Designing a minibinder against a bacterial MoaD-related domain

A tryptophan on one of the target's helices is the landmark of this binding site, which also takes in glycine-containing loops and strands bearing arginines and hydrophobic side chains. The target is a bacterial molybdopterin cofactor biosynthesis MoaD-related C-terminal domain-containing protein, possibly just one domain of it. All structures and binding effects here are computed, and none has been tested by experiment.

Target sequence: MIETITRELRGLPEWVLREYFTKLGGLPQPDGSYAGDGWQARLIQQPDLKRGGMTFCVYRLEFSGEQDVLRVVWPQFELKILRPGG

Starting binder: SSSSLSLSSKENYKFILNVLKKIKAKTTNPKIKEFVDNIIKMLKKFKGEENAERILSSIYRVLKEYLKNGGDEEPPDVLVRILNVFLDILDEEQ

A model of the two together, with the target as the first chain:
Amino acid sequence: MIETITRELRGLPEWVLREYFTKLGGLPQPDGSYAGDGWQARLIQQPDLKRGGMTFCVYRLEFSGEQDVLRVVWPQFELKILRPGG
Amino acid sequence: SSSSLSLSSKENYKFILNVLKKIKAKTTNPKIKEFVDNIIKMLKKFKGEENAERILSSIYRVLKEYLKNGGDEEPPDVLVRILNVFLDILDEEQ
């Protein structure tokens, strides 16, 4: 069963996100996505976020794969993007 | 008005800057140096804002945890956590 997790990522530089995909074993694909064993990730650029006189880049993340694979891989990625204020 | 940080928040700000400067000095990666510089710019811009004390307290806790672990967390990870403090608090102002 293929599942897709969608998140809005705010403020994270694209190169940091690419490093995170690479650390999960992802390789860049010709279409700009990253693919690992049983999973794929895409970043779709969104309009910038303006808050407090600052401008933040925004990406829509689409992280997909087999359910069993995502149970292992997604928590590792989510930990990297987790917000500490909670 | 930019004058209203409490004494404990001024101490947190000083501590945060010192740790960030050490992270910048230890790395040879120019992208990490730039990321640190951007966070310092955000701190300076935000220290006169309504939520400055909450932001400084939260970042202080992030960096205390980082140092408690011997500074072993990779720099992009700890810097991302700091960035998320800004965004979480700014989102609450919506």

The 94-residue binder lays helix 2 across target W15, V16 and M54, while helix 4 runs past target Y20, L12, F56 and the arginines R10, R51 and R83. Each step applies swaps to the working design, the best so far, and is compared with it. Swaps always refer to the binder, and target residues are marked as such.

Step 1. What do K31→N + L83→M, in helices 2 and 4, do to the starting binder? Prediction: affinity rises, and both swaps enter the working design. N31 rests on target W15 as the lysine did. M83 keeps target G11 and F56 but gives up L12, and binder V85 leaves target P84. Flexible methionine may fit more easily than branched leucine, though the contacts show no obvious gain.

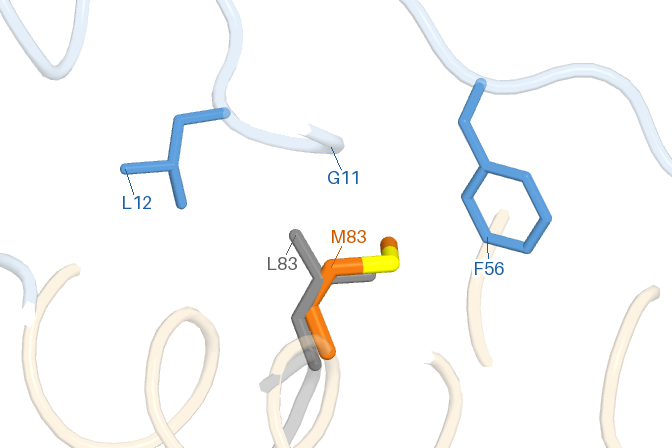
L83→M beside target G11, L12 and F56, with the old side chain gray, the new one orange and target residues blue. Throughout, dashed lines are the polar contacts of just the one model drawn; only those that persist from model to model count as bonds in the text.

Step 2. How does the design respond to F35→W + N38→K + N84→G, the first two in helix 2 and the last in helix 4? Prediction: the effect is positive, and all three are kept. W35 covers target P13, W15 and V16 like the phenylalanine, and its larger ring may bury more of this nonpolar patch. K38 has no lasting contact, and G84 only grazes target R83, where the asparagine packed. No single swap can be credited.

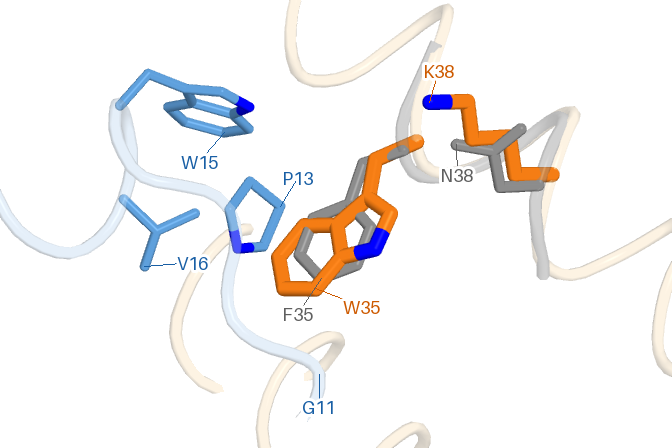
F35→W and N38→K, shown with target G11, P13, W15 and V16.

Step 3. What follows from N31→V in helix 2 + V80→M + E92→D in helix 4? Prediction: affinity falls sharply, so the working design stands. V31 still meets target W15, and position 92 stays off the interface. M80 trades target Y20 for P13 and V16, while binder W35 loses V16. The longer side chain may be intruding on the tryptophan's space.

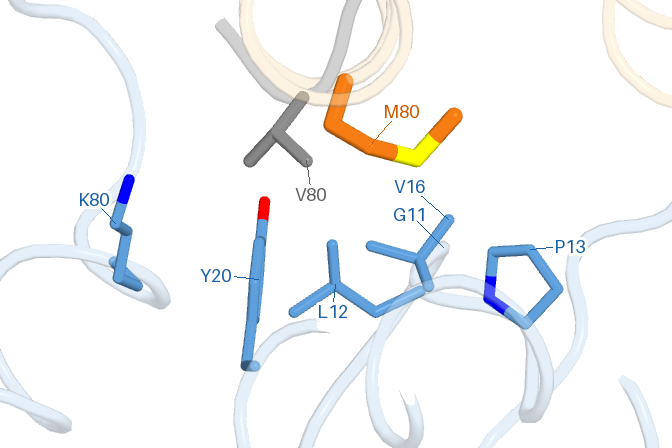
V80→M among target L12, P13, V16 and Y20.

Step 4. Where does I23→M + F46→L + S58→R + P76→A, one swap per helix, leave the design? Prediction: it outperforms the working design in silico and replaces it. L46 holds target M54 as the phenylalanine did, and binder F86 now joins it there. A76 touches target W15 more lightly than the proline, and positions 23 and 58 lack steady contacts. Better packing around target M54 is one possible cause.

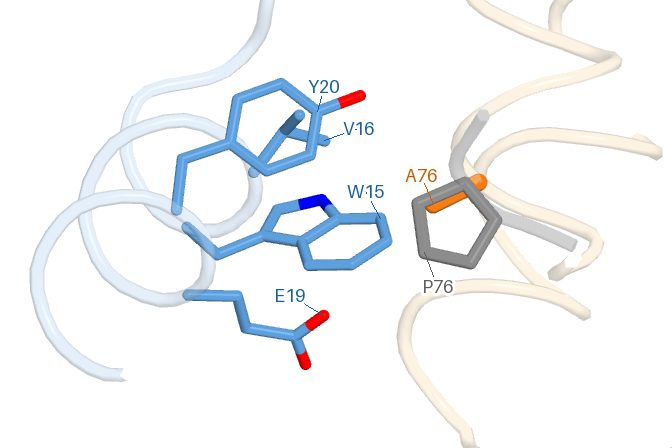
P76→A near target W15, V16, E19 and Y20.

Step 5. What comes of E74→D in a loop + M83→H + D88→Q in helix 4? Prediction: the variant scores far below the working design and is dropped. D74 forms a salt bridge with target K23 but nears the like-charged E19. H83 keeps the methionine's partners and hydrogen-bonds to the backbone of target G11, while Q88 forfeits the salt bridge to target R83. The new polar bonds may not repay the repulsion and a polar ring placed against target F56.

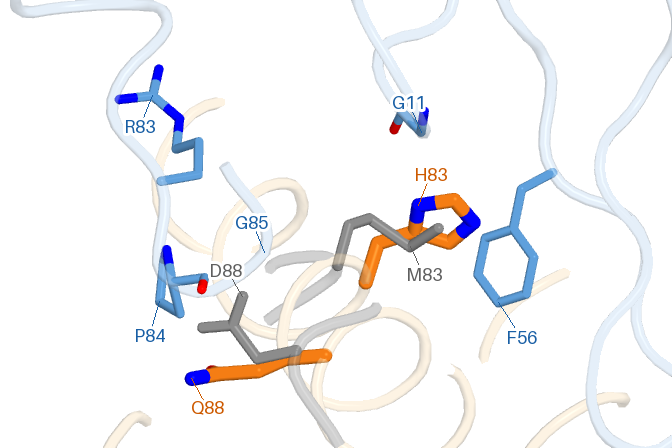
M83→H and D88→Q with target G11, F56, R83 and G85.

Step 6. How does I32→V in helix 2 + G71→M in a loop + D91→E in helix 4 compare? Prediction: it is superior by the score and becomes the working design. V32 stays on target W15, and M71 finds no steady partner. Longer E91 packs on target R10 and bridges R10 and R83, where the aspartate bridged R10 and R51. Binder L87 also gains target R83, and binder D88 bonds to the backbone of target G85. These additions may contribute, but no swap is isolated.

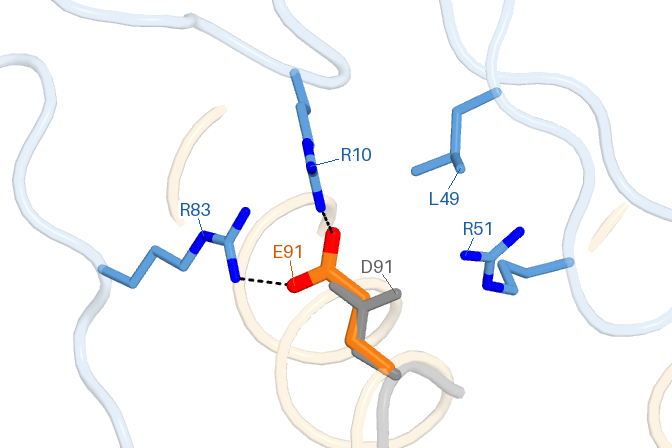
D91→E amid target R10, L49, R51 and R83.

Step 7. What happens with S8→E in helix 1 + D72→K in a loop + the reversal E91→D? Prediction: affinity is about unchanged, and nothing is carried forward. Positions 8 and 72 have no lasting target contact. D91 bridges target R10 and R51 again, and binder L87 loses target R83. Either acid seems to serve, which cautions against crediting glutamate for step 6.

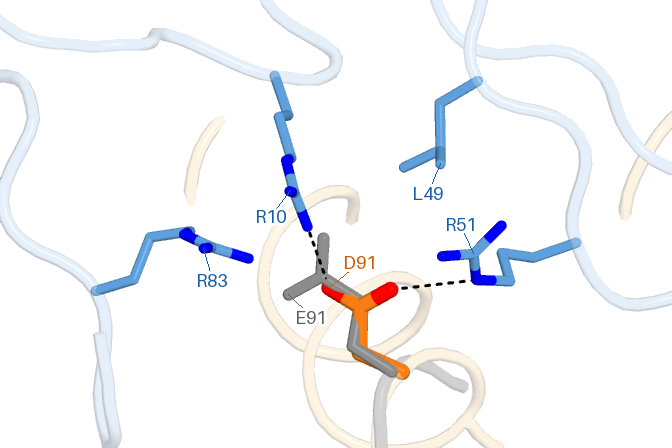
E91→D with target R10, R51 and R83.

Step 8. And N12→H in helix 1 + N51→I in a loop + E91→D? Prediction: it scores level with the working design, which stays. H12 and I51 do not engage the target. D91 now bridges target R10, R51 and R83, while binder K45 and D88 lose their hydrogen bonds to the target backbone. An extra salt bridge need not improve the whole design.

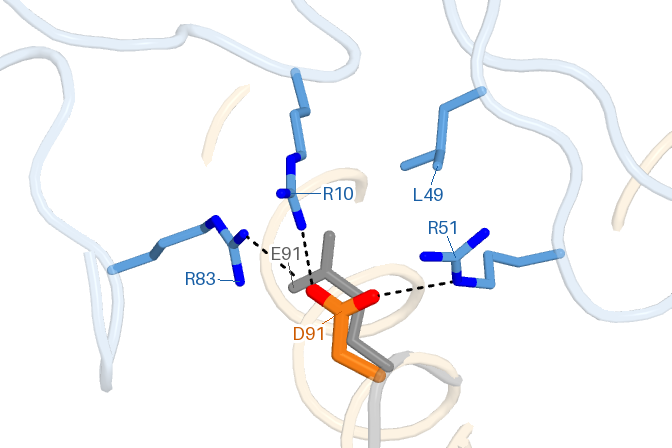
E91→D again, beside target R10, L49, R51 and R83.

Step 9. What is the effect of M42→L in helix 2 + L87→S + E91→L in helix 4? Prediction: it is roughly neutral, and the swaps are set aside. L42 retains target M54 and F56. S87 surrenders the leucine's packing on target R10, F56 and R83, and L91 lies on R10 without salt bridges. New contacts, such as binder W35 on target L12, may compensate. Charge at 91 appears dispensable in this combination.

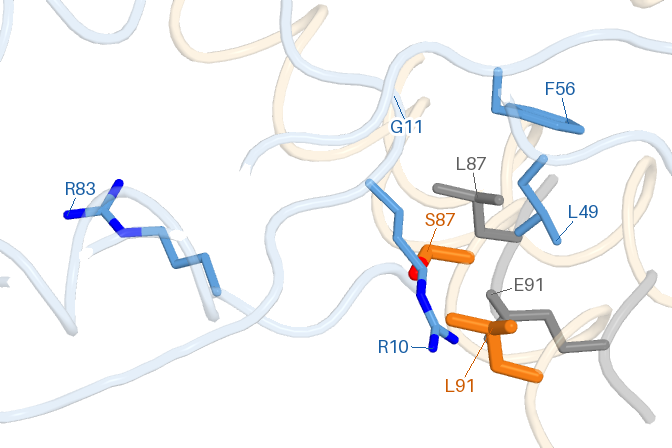
E91→L and L87→S near target R10, F56 and R83.

Step 10. How does the binder fare with K45→E in helix 2 + V80→A + L90→A + E91→R in helix 4? Prediction: affinity falls, and the working design is retained. E45 loses the lysine's hold on target G53 and M54. A80 only brushes target L12 and Y20, though A90 still meets target R51 and F56. R91 makes no steady contact, as might be expected of a positive charge among arginines. Any of these could contribute.

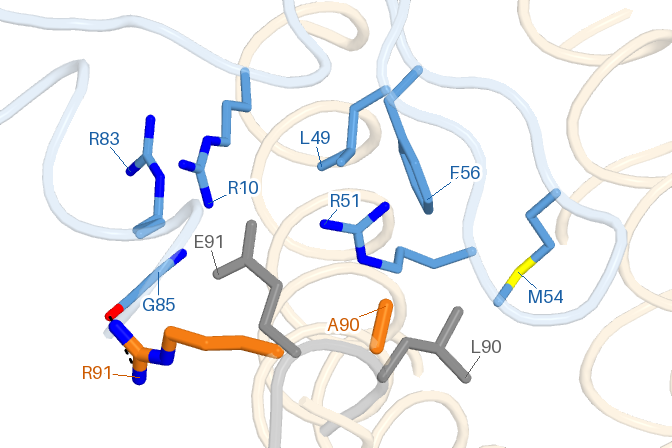
L90→A and E91→R with target R10, R51, F56 and R83.

Step 11. What about V80→Y + D88→S + E91→Q, all in helix 4? Prediction: the variant underperforms in silico and is discarded. Y80 keeps target L12, reaches G11 and bonds to the backbone of target I81, but leaves target Y20. S88 and Q91 give up the salt bridges to the target's arginines. Removing both acids may be costly, as may the bulky ring, since binder M83 loses target G11.

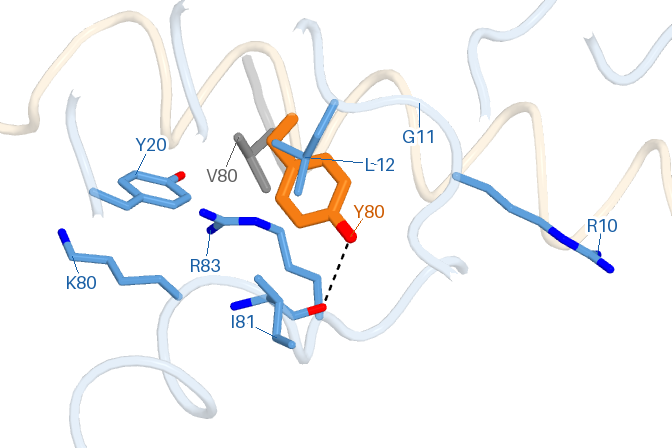
V80→Y beside target G11, L12, Y20 and I81.

Step 12. Where does N31→K in helix 2 + R58→S + V62→I in helix 3 land? Prediction: about even with the working design, which is unchanged. K31 packs on target W15 just as the asparagine does, so either seems acceptable. S58 loses a faint touch on target G85, and I62 gains one on target P84. Helix 3 appears peripheral.

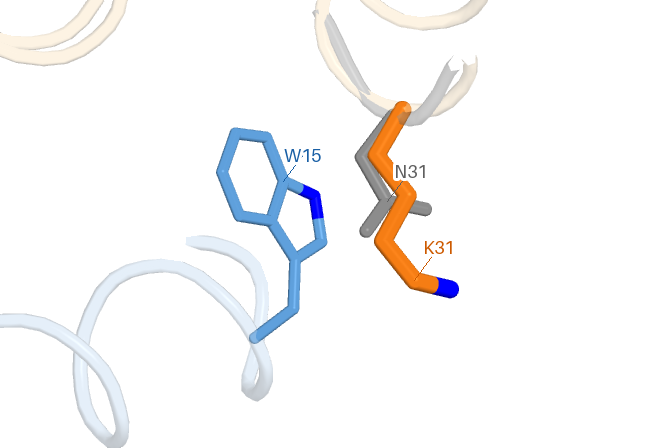
N31→K against target W15.

Step 13. What results from K45→S in helix 2 + L87→W in helix 4? Prediction: the effect is negative, and neither is kept. S45 loses the hydrogen bond to target G53 and only skims M54. W87 bonds to the backbone of target R10 but leaves F56 and R83, and binder E91 loses its bridge to target R83. Since serine at 87 was tolerated in step 9, the ring's bulk or the missing lysine is likelier to blame than lost leucine packing.

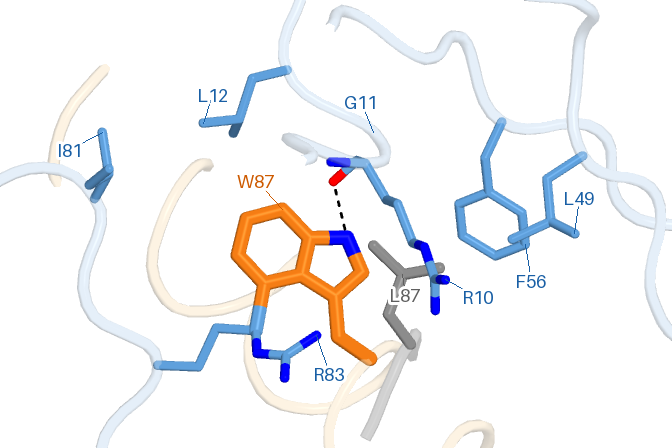
L87→W among target R10, G11, F56 and R83.

Step 14. How does N18→S + K38→Q + L67→V + D88→E, again one per helix, perform? Prediction: affinity holds about steady, and the working design remains. The first three positions have no regular target partner. E88 packs on target P84, dropping the aspartate's salt bridge to target R83 and hydrogen bond to G85. Those particular bonds seem replaceable, at least with an acid still present.

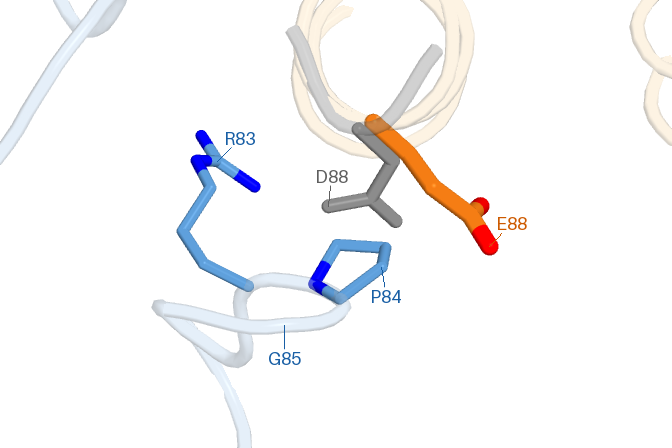
D88→E next to target R83, P84 and G85.

Step 15. What does V80→M + M83→F + F86→N + L90→I do to helix 4? Prediction: the variant is far inferior by the score and is rejected. The old residues form a hydrophobic stripe over target L12, Y20, G11, F56, M54 and R51. The new complex cannot be modeled reliably, so its contacts are unknown. Crowding at 80 and 83 or the loss of the ring at 86 could be responsible.

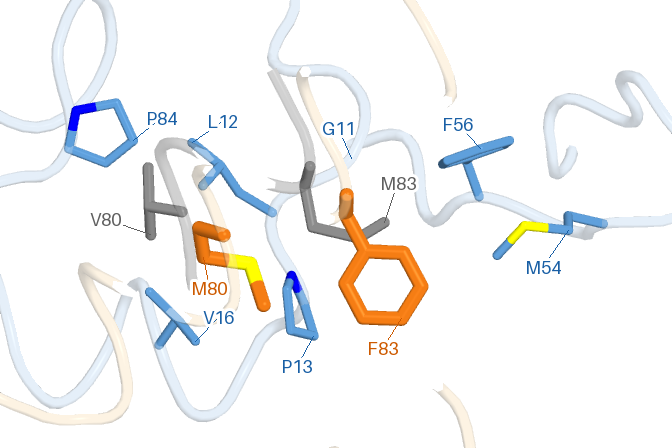
V80→M and M83→F, drawn with target G11, L12, V16 and F56.

Step 16. What changes with D77→R + V80→A + R81→S, early in helix 4? Prediction: the variant scores below the working design and is not adopted. R77 loses the aspartate's hydrogen bond to target Y20 and salt bridge to target K80, a lysine it would tend to repel. A80 keeps just a light touch on target L12, and S81 loses a marginal one on target P84. Both the charge reversal and the thinner packing are plausible causes.

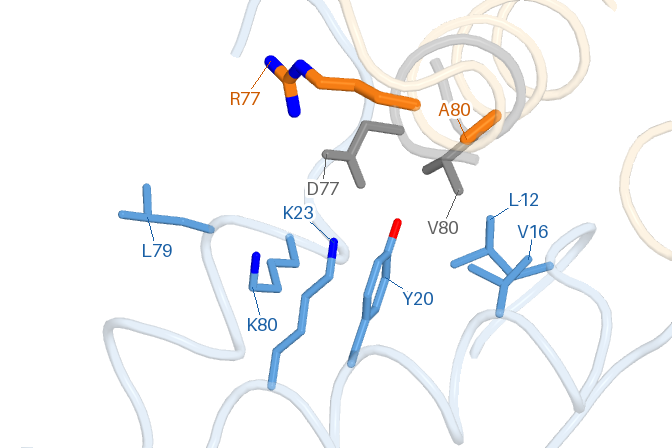
V80→A and D77→R with target L12, Y20 and K80.

Step 17. What do L7→P + E11→R in helix 1 bring? Prediction: little or no change in affinity, so they are left out. Neither position steadily contacts the target before or after. Binder K45 loses its hydrogen bond to target G53, which suggests, as in step 8, that this bond alone matters little.

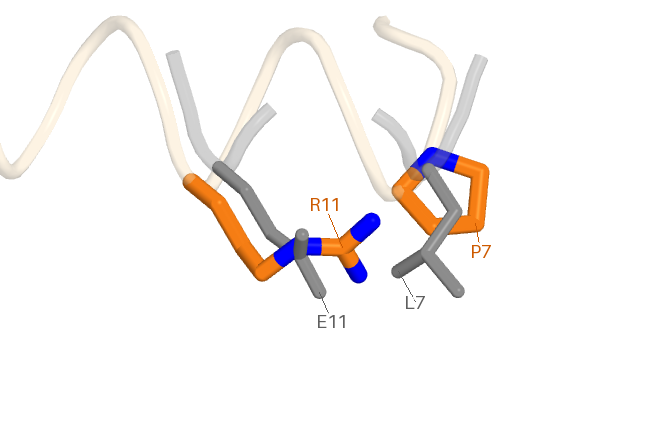
L7→P and E11→R, with no target residue near enough to be drawn.

The best design is the one from step 6, combining the swaps of steps 1, 2, 4 and 6. It scores far above the start, and its interface is modeled with confidence.

Final binder: SSSSLSLSSKENYKFILNVLKKMKAKTTNPNVKEWVDKIIKMLKKLKGEENAERILSRIYRVLKEYLKNGMDEEPADVLVRIMGVFLDILEEEQ

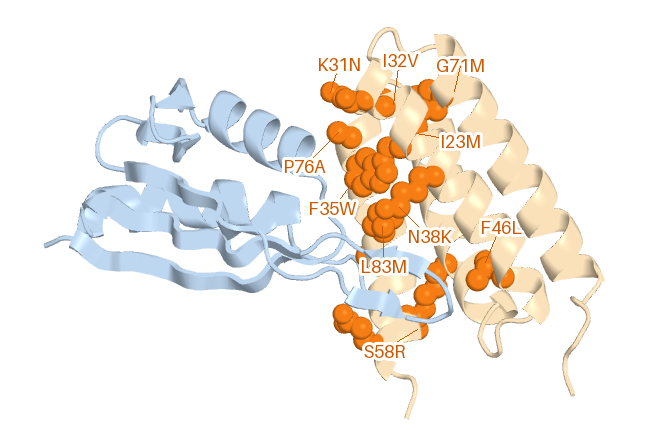
The final complex, with the target pale blue, the binder pale orange and side chains that differ from the start as orange spheres.

What does this target want? The predictions favor two helices covering its nonpolar patches, though grouped swaps leave individual preferences uncertain. On binder helix 2, they favor a large aromatic at 35 over target P13, W15 and V16, with a small aliphatic at 32 and asparagine or lysine at 31. Methionine or leucine at 42, leucine at 46 and lysine at 45 cover target M54.

On binder helix 4, they favor valine at 80 against target L12 and Y20, since every variant with a larger or smaller residue there scores lower. M83, F86, L87 and L90 surround target F56. Acids suit the basic rim: aspartate at 77 for target Y20 and K80, and either acid at 88 and 91 near the target's arginines, although leucine at 91 is tolerated in one combination. The predictions argue against positive charge at 77 or 91, rings at 83 or 87, replacing K45 and removing the acids at 88 and 91 together.